Target, a TsaE protein from Bacteroidota: MTENNFSQKITTLKGLEKAAKQLIDWFPDQRVFAFYGKMGAGKTTFIQAVCRILGTPDNVTSPTFALINEYKTETGNSIFHFDFYRIKDMEEAFDLGYEDYFYSGQHCLIEWPEKIEPLLPPKYVEVKIEVGKDEERFLSAKLV
Starting binder, a nanobody: EVQLVESGGGLVQAGGSLRLSCVASGIITDDLVLAWYRQPPGNERDWVATIYKTRTTYADSVKGRFTVSRDNAKNTLYLQMNSLEPEDTATYYCWDQTRRIWGQGTLVTVSS

Predicted structure:
Amino acid sequence: MTENNFSQKITTLKGLEKAAKQLIDWFPDQRVFAFYGKMGAGKTTFIQAVCRILGTPDNVTSPTFALINEYKTETGNSIFHFDFYRIKDMEEAFDLGYEDYFYSGQHCLIEWPEKIEPLLPPKYVEVKIEVGKDEERFLSAKLV
Amino acid sequence: EVQLVESGGGLVQAGGSLRLSCVASGIITDDLVLAWYRQPPGNERDWVATIYKTRTTYADSVKGRFTVSRDNAKNTLYLQMNSLEPEDTATYYCWDQTRRIWGQGTLVTVSS
């Protein structure tokens, strides 16, 4: 059984929500999710779906300039949404206090994790979003 | 291939101090992200402290009591642990976060 071998093809918005739920259910004990994909691959749109599955409002936007947004769930937990696209060096992540988030026990959803690869924790979920034909999306994920 | 070897663990009474060392078989530099983790008996490894260049950061549970440092000339990472509590009992691991290499661990037992 390849329990770390998660992949889904996404062609509709309903499929997007299903894939987000399946991702969370596949890794129920994991909190740090690093999302890889080219610009325009749909990382933020998919993260919006994940946030809805985790119980937040629909007003999720990429925090590209602020580096981090915090969303509260209905149960009072937090989701930390990172976008490192515009980070100039890893020291800015230390200025942000990234450890306080990554080791908080709360969900961390990270866009552009390659910008801070050495700062990722020992265990995290690597999520890859690839664009196929006709704007199809292929989601795969594994535990690192 | 780089190896990390921790030492300095042992039995200590609550309120005491220990200094852990982690010696790398290869060169360590300021560009490496280096960290200490600990694994309490029967639990997962928990983050303790990180050092990168001049920056040091700590888990809330150890702030003010633990200090991470390194001596690049000796290829050694240190963890100074003061005001130890029984809850600090764990196997302590050195972690080269950049290269993703674990040390073998050193046991710290804090008795009341």

TsaE is an ATPase that helps make a modified base, threonylcarbamoyladenosine, in tRNA. Everything below is computed, not measured: the structures are modelled, and binding effects are judged in silico from how a model rates the interface. Residues are numbered sequentially along each chain, so nanobody positions do not follow a standard antibody scheme.

The site on the target has two parts. One is a helical surface carrying Met90, Glu91, Phe94, Asp95, Tyr98, Glu99 and Tyr103, which mixes exposed aromatics with acidic side chains. The other runs from Glu117, Pro118 and Leu119 into a loop of Leu120, Pro121 and Pro122, with Tyr124 nearby. It is mostly nonpolar, but its backbone can accept or donate hydrogen bonds.

In the starting model, the nanobody's CDR2 covers the helical surface. Tyr52 lies against Met90, Glu91 and Phe94; Lys53 pairs with Glu91; Arg55 forms salt bridges with Glu91 and Asp95; Thr57 hydrogen-bonds to Glu99. Val33 in CDR1 touches Leu119. In CDR3, Trp95 rests on Pro122, while the side chains of Gln97 and Arg100 hydrogen-bond to the backbone of the Pro118–Pro122 stretch. Framework residues Tyr37, Trp47 and Trp102 complete the contact. This design is the first running best.

## Candidate 1: Y52V and T57W

Both mutations fall in CDR2, and together they are predicted to be strongly deleterious, so the running best stays. Tyr52 covers Met90, Glu91 and Phe94, and Thr57 meets Glu99. Valine removes an aromatic ring from the first position, and tryptophan puts a bulky one at the second. The model gives no reliable placement for either new side chain, so the contacts cannot say which change does the harm.

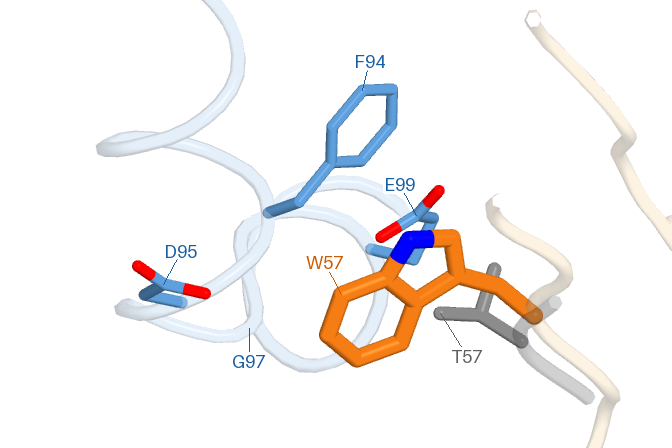
T57W, with the old side chain in gray, the new one in orange, and target residues including Phe94 and Glu99 in blue. Each close-up shows one of several predicted models, with close polar atoms joined by dashes; only those that persist from model to model count as bonds in the text.

## Candidate 2: Y52M and R55K

This CDR2 pair is predicted to be strongly deleterious against the running best, which is kept. Met52 still touches Met90, Glu91 and Phe94, as Tyr52 does. Lys55 keeps the salt bridge with Asp95 but loses the one with Glu91. Part of the cost may lie in that lost charge pairing, and part in replacing an aromatic ring with a flexible chain; the pair does not separate them.

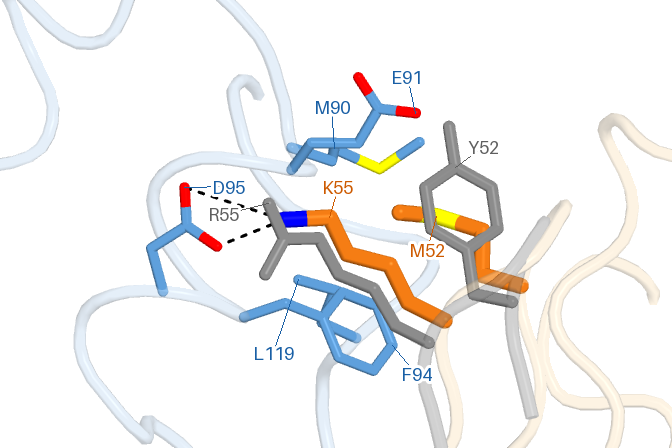
Y52M and R55K beside Met90, Glu91, Phe94 and Asp95 of the target.

## Candidate 3: T50Y and Y52F

The pair is predicted to be strongly deleterious, and the running best does not change. Thr50, at the start of CDR2, is a small residue touching Phe94, and Tyr50 would be far larger. Phe52 keeps the ring of Tyr52 and drops only its hydroxyl. Neither new residue is placed with confidence. Crowding from Tyr50 is a plausible cause, but the loss of the hydroxyl cannot be excluded.

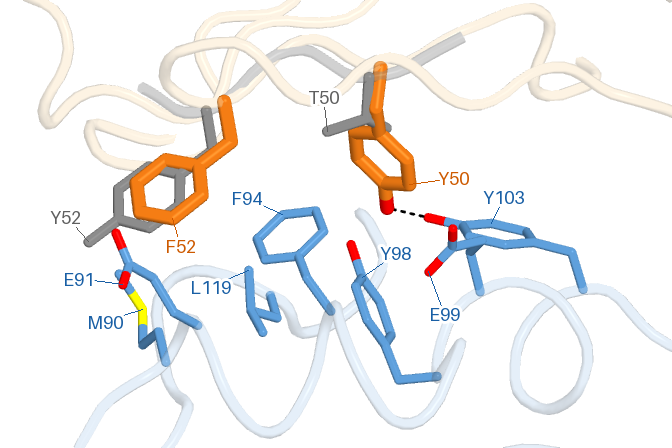
T50Y and Y52F near target residues Phe94, Glu91 and Met90.

## Candidate 4: V33Y and R55K

Predicted to be strongly deleterious, this combination of a CDR1 and a CDR2 mutation is not carried forward. Val33 is a compact nonpolar contact for Leu119, and tyrosine is much bulkier. Arg55 bridges Glu91 and Asp95, and lysine would keep its positive charge. With no dependable pose for either replacement, the contacts leave the result unexplained.

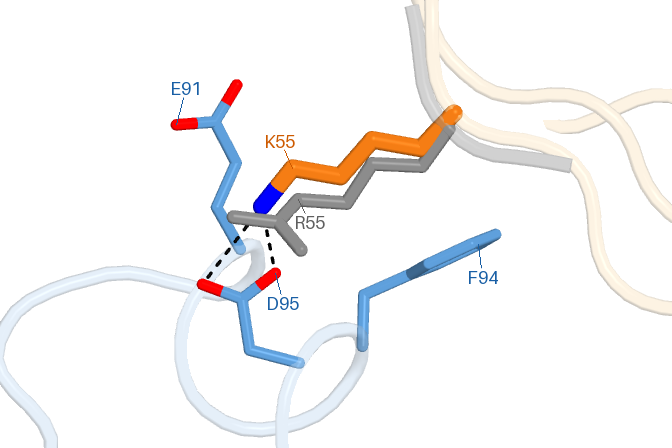
R55K facing Glu91, Phe94 and Asp95 of the target.

## Candidate 5: T57R and T98S

Here the prediction is deleterious, though less severely than for a strongly deleterious change, and the running best holds. Arg57 gains a salt bridge with Glu99 and contact with Phe94, where Thr57 had a hydrogen bond to Glu99. Meanwhile the binder's Arg55 loses its salt bridge with Glu91. In CDR3, residue 98 makes only marginal contact with Pro118 as either threonine or serine. One possible reading is that a second arginine disturbs the charge pairing already present, so the new salt bridge brings no net gain.

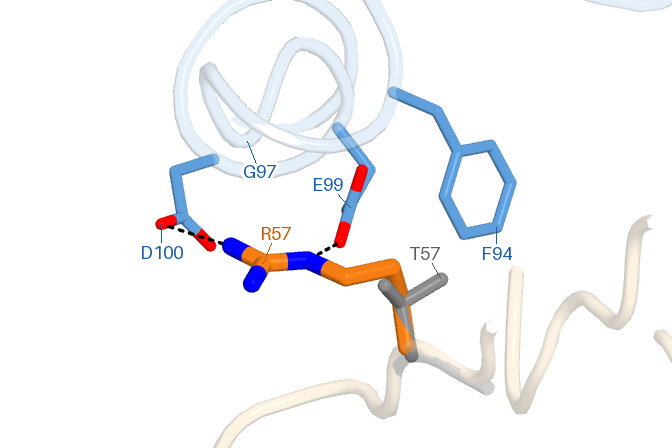
T57R beside Phe94 and Glu99 of the target.

## Candidate 6: V33T

This single CDR1 mutation is predicted to be strongly deleterious, and the running best stands. Val33 sits against Leu119; Thr33 makes only glancing contact with Pro118 and Leu119. Elsewhere, Thr50 loses Phe94 and Tyr52 loses Glu91. Threonine is close to valine in size but carries a polar hydroxyl, which probably suits this nonpolar spot poorly.

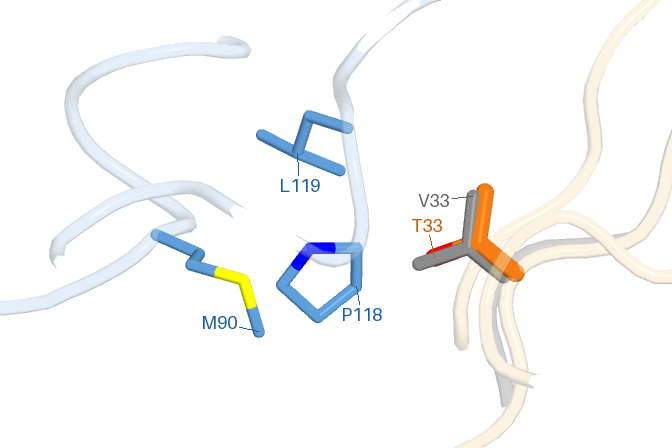
V33T near Pro118 and Leu119 of the target.

## Candidate 7: T57H and R100S

Together, these CDR2 and CDR3 mutations are predicted to be strongly deleterious, leaving the running best in place. Thr57 hydrogen-bonds to Glu99. Arg100 hydrogen-bonds to the backbone of Pro121 and Pro122 and also touches Pro122. Serine is much shorter than arginine and may not span the same distance, but neither new residue is confidently posed, so this remains a guess.

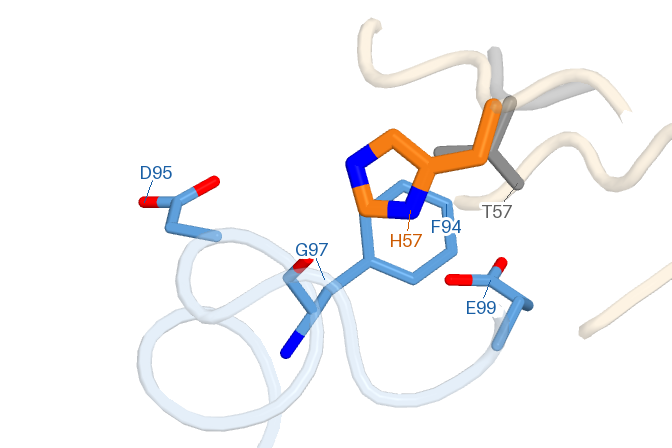
T57H near Glu99 and Phe94 of the target.

## Candidate 8: V33L

On its own, V33L is predicted to be deleterious, and the running best is retained. Leu33 stays nonpolar but makes only light contacts, spread over Phe94, Tyr98, Pro118 and Leu119. Three neighbours weaken: Thr50 loses Phe94, Tyr52 loses Glu91, and Gln97 loses its packing on Leu119. The extra bulk of leucine may push the surrounding contacts apart.

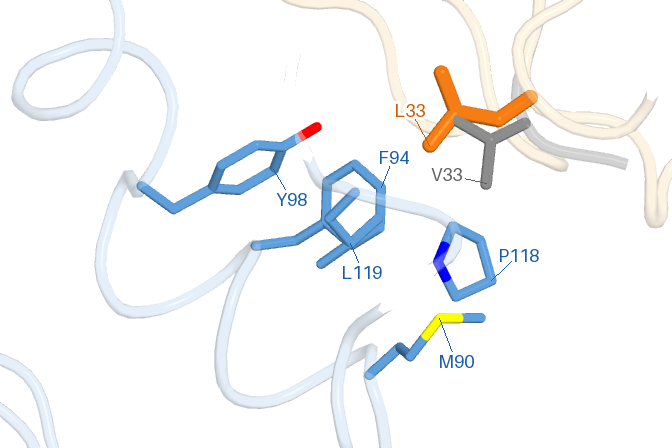
V33L among Phe94, Tyr98, Pro118 and Leu119 of the target.

## Candidate 9: R55Y and Q97M

The pair is predicted to be beneficial, and both mutations enter the running best. In CDR2, Tyr55 gives up two salt bridges but touches Glu91, Phe94 and Asp95 and hydrogen-bonds to Asp95. In CDR3, Met97 gives up the hydrogen bonds of Gln97 to the Pro118–Leu120 backbone yet still packs on Pro118 and Leu119. An aromatic ring beside Phe94 and a nonpolar chain beside Leu119 plausibly suit their surroundings, though the two effects are not separated.

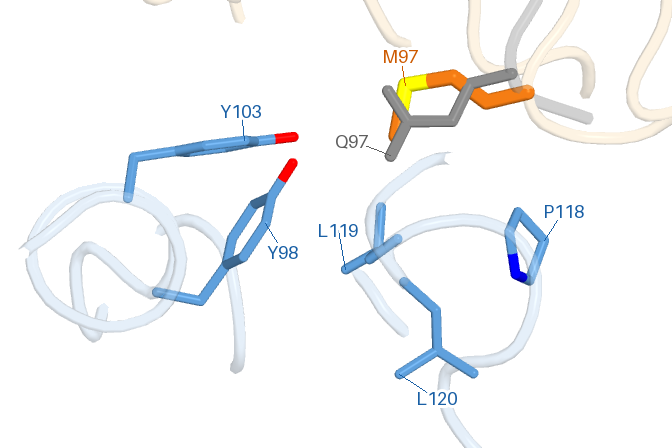
Q97M against Pro118 and Leu119 of the target.

## Candidate 10: Y55R and R100N

Restoring arginine at position 55 while changing Arg100 to asparagine is predicted to be strongly deleterious, so Tyr55 and Arg100 both stay. Arg55 recovers its salt bridges with Glu91 and Asp95. Asn100, however, has no steady contact with the target, whereas Arg100 hydrogen-bonds to the backbone of Pro121 and Pro122. Asparagine's shorter side chain may be unable to reach the loop, but the change at position 55 could also contribute.

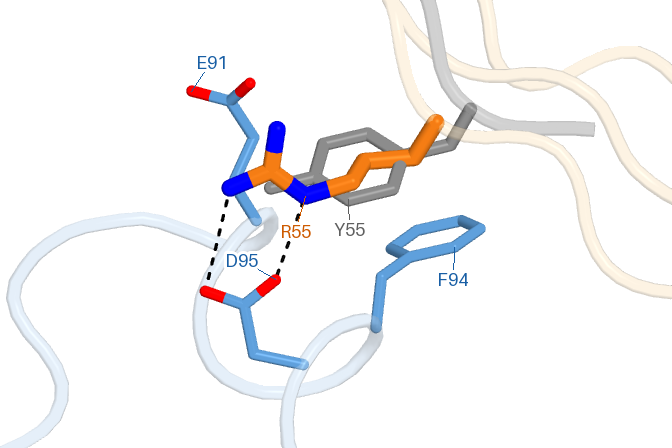
Y55R facing Glu91, Phe94 and Asp95 of the target.

## Candidate 11: D30E

This CDR1 mutation is predicted to be neutral, and the running best is left as it is. Neither Asp30 nor Glu30 steadily touches the target. The swap also preserves the negative charge, so a negligible effect is unsurprising.

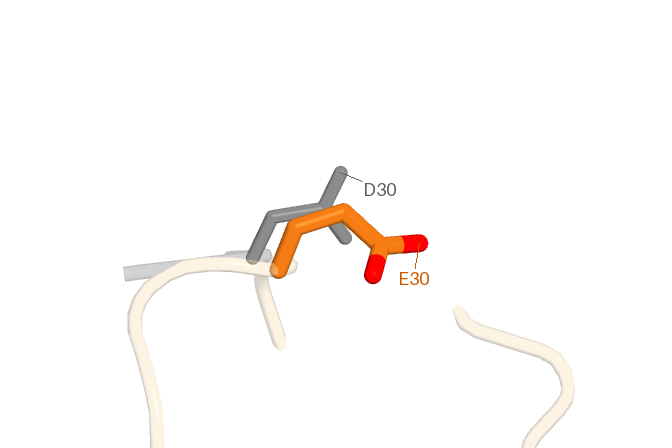
D30E, with no target residue close enough to be drawn.

## Candidate 12: Y55W and M97W

Two tryptophans, one in CDR2 and one in CDR3, are together predicted to be strongly deleterious, and neither is adopted. Trp55 keeps the hydrogen bond to Asp95 and the contacts with Glu91 and Phe94. Trp97 shifts from Pro118 and Leu119 to Glu117 and Pro118. Thr57 gains contacts with Phe94 and Tyr98, but Val33 loses Leu119, Trp95 loses Pro122, and Arg100 loses a hydrogen bond to the Pro121 backbone. The binder's Asp60 also comes close to the target's Asp100, a pairing of like charges. The added bulk may be what disrupts the CDR3 side.

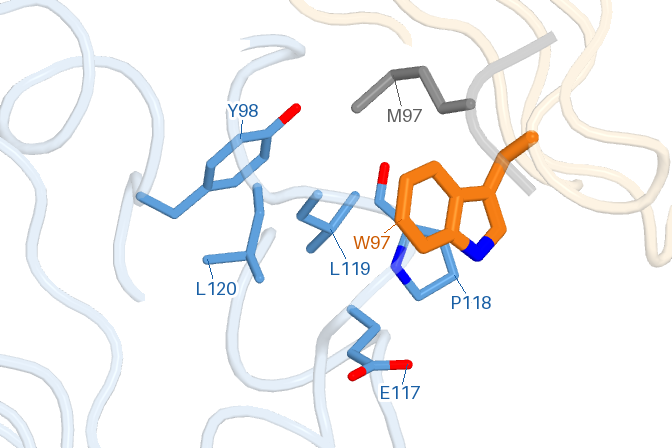
M97W near Glu117, Pro118 and Leu119 of the target.

## Candidate 13: R100L

Tested alone in CDR3, R100L is predicted to be strongly deleterious; Arg100 remains in the running best. Its side chain hydrogen-bonds to the backbone of Pro121 and Pro122, while Leu100 makes no steady contact with the target. Thr57 gains contact with Phe94, which evidently does not compensate. Leucine's side chain cannot form hydrogen bonds, a likely reason for the loss.

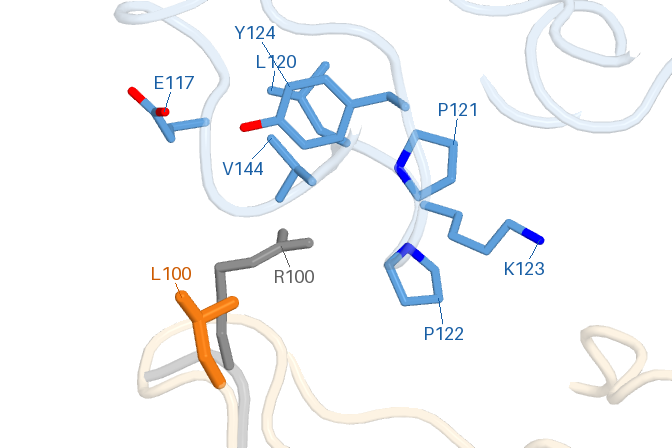
R100L near Leu120, Pro121 and Pro122 of the target.

## Candidate 14: L32N and T57V

These CDR1 and CDR2 mutations are jointly predicted to be beneficial, and both are carried forward. Residue 32 has no steady contact with the target before or after. Thr57 touches Glu99; Val57 touches both Glu99 and Phe94. There are losses too: Tyr55 no longer packs on Asp95, and Arg100 drops its bond to the Pro121 backbone. Valine's nonpolar side chain is a reasonable match for Phe94, but any contribution from Asn32 remains unresolved.

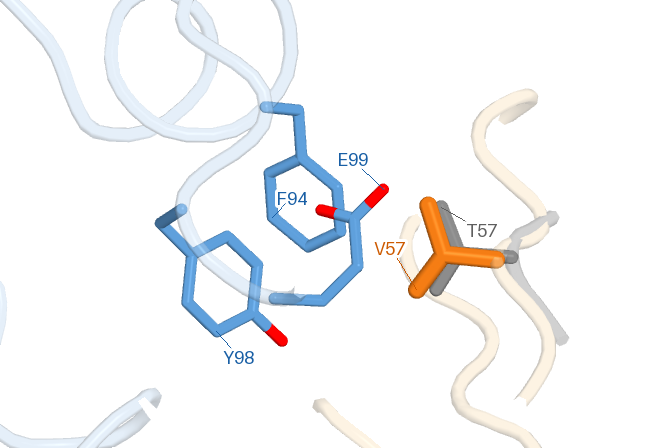
T57V beside Phe94, Tyr98 and Glu99 of the target.

## Candidate 15: W95M

As a single CDR3 mutation, W95M is predicted to be beneficial and joins the running best. Met95 still rests on Pro122, as Trp95 does. The larger difference is next door: Arg100 now hydrogen-bonds to the backbone of Glu117, Leu120 and Pro121, giving up Pro122, while Met97 loses its packing on Pro118 and Leu119. The slimmer methionine may leave Arg100 more room to settle.

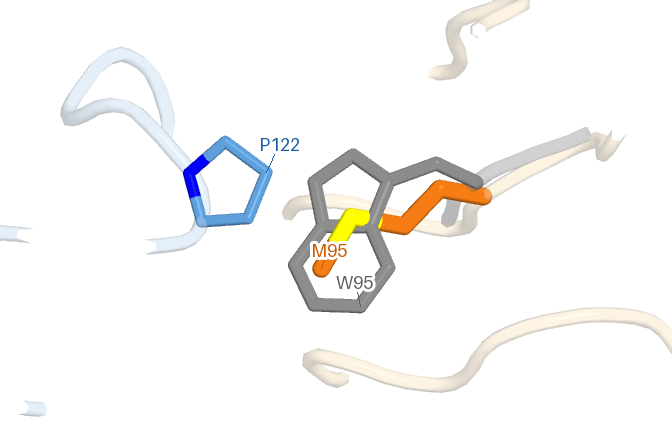
W95M against Pro122 of the target.

## Candidate 16: Y52N and V57Y

This CDR2 pair is predicted to be strongly deleterious, and the running best is unchanged. Tyr52 covers Met90, Glu91 and Phe94, and Val57 touches Phe94 and Glu99. Asparagine offers a small polar group in place of a ring, while Tyr57 is much larger than valine. Neither is confidently placed, so the contacts cannot divide the blame.

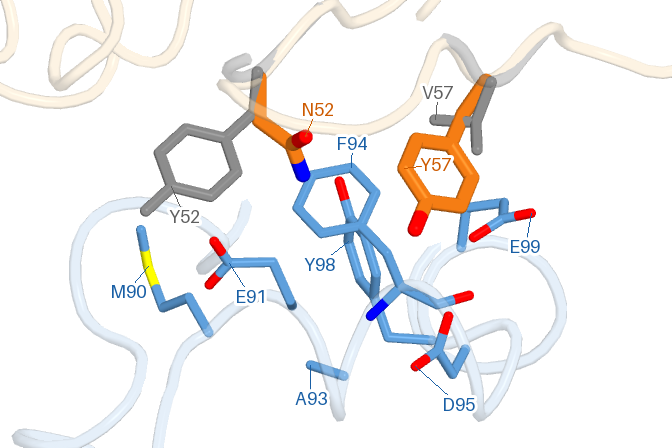
V57Y and Y52N laid onto the earlier design's pose, near Met90, Glu91, Phe94 and Glu99 of the target.

## The resulting design

Final design: EVQLVESGGGLVQAGGSLRLSCVASGIITDDNVLAWYRQPPGNERDWVATIYKTYTVYADSVKGRFTVSRDNAKNTLYLQMNSLEPEDTATYYCMDMTRRIWGQGTLVTVSS

The overall best is the design reached with W95M. It differs from the start by L32N, R55Y, T57V, W95M and Q97M, which together are predicted to be strongly beneficial. Its modelled interface is confident, but whether it binds in reality is unknown.

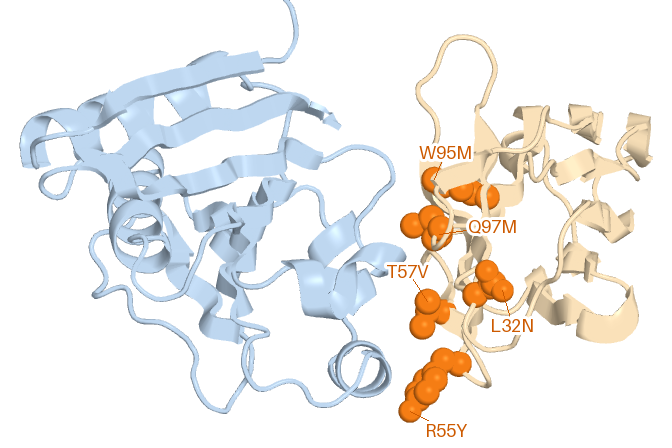
The whole final complex, with the target in pale blue, the binder in pale orange, and the side chains that differ from the start as orange spheres.

## What this target wants from a binder

On the helical surface, the predictions favor an aromatic CDR2. Tyr52 spans Met90, Glu91 and Phe94, and every design that replaces it, with valine, methionine, phenylalanine or asparagine, fares much worse, though always alongside a second mutation. Tyrosine also looks best at position 55, beside Phe94 and Asp95; arginine, lysine and tryptophan appear only in weaker designs, again never isolated from other changes. Lys53 supplies a salt bridge to Glu91 throughout and is never varied.

Position 57 appears to want something compact and nonpolar. Valine arrives in an improved design, while tryptophan, histidine, arginine and tyrosine all come with losses. Position 50 may likewise need to stay small, on the evidence of one paired test.

The clearest lessons come from mutations tested alone. Position 33 favors valine against Pro118 and Leu119: threonine and leucine are both worse. Position 100 favors arginine, whose side chain holds the backbone of the Glu117–Pro122 stretch; leucine loses that grip, and designs with serine or asparagine also fail. Position 95 favors methionine over tryptophan against Pro122.

Methionine at 97 is tied to an improvement, but its direct contacts fade in the final model, so its role is uncertain. Avoid extra bulk at 33 and 57, avoid trading away Arg100, and do not assume that another salt bridge to the acidic helix will help.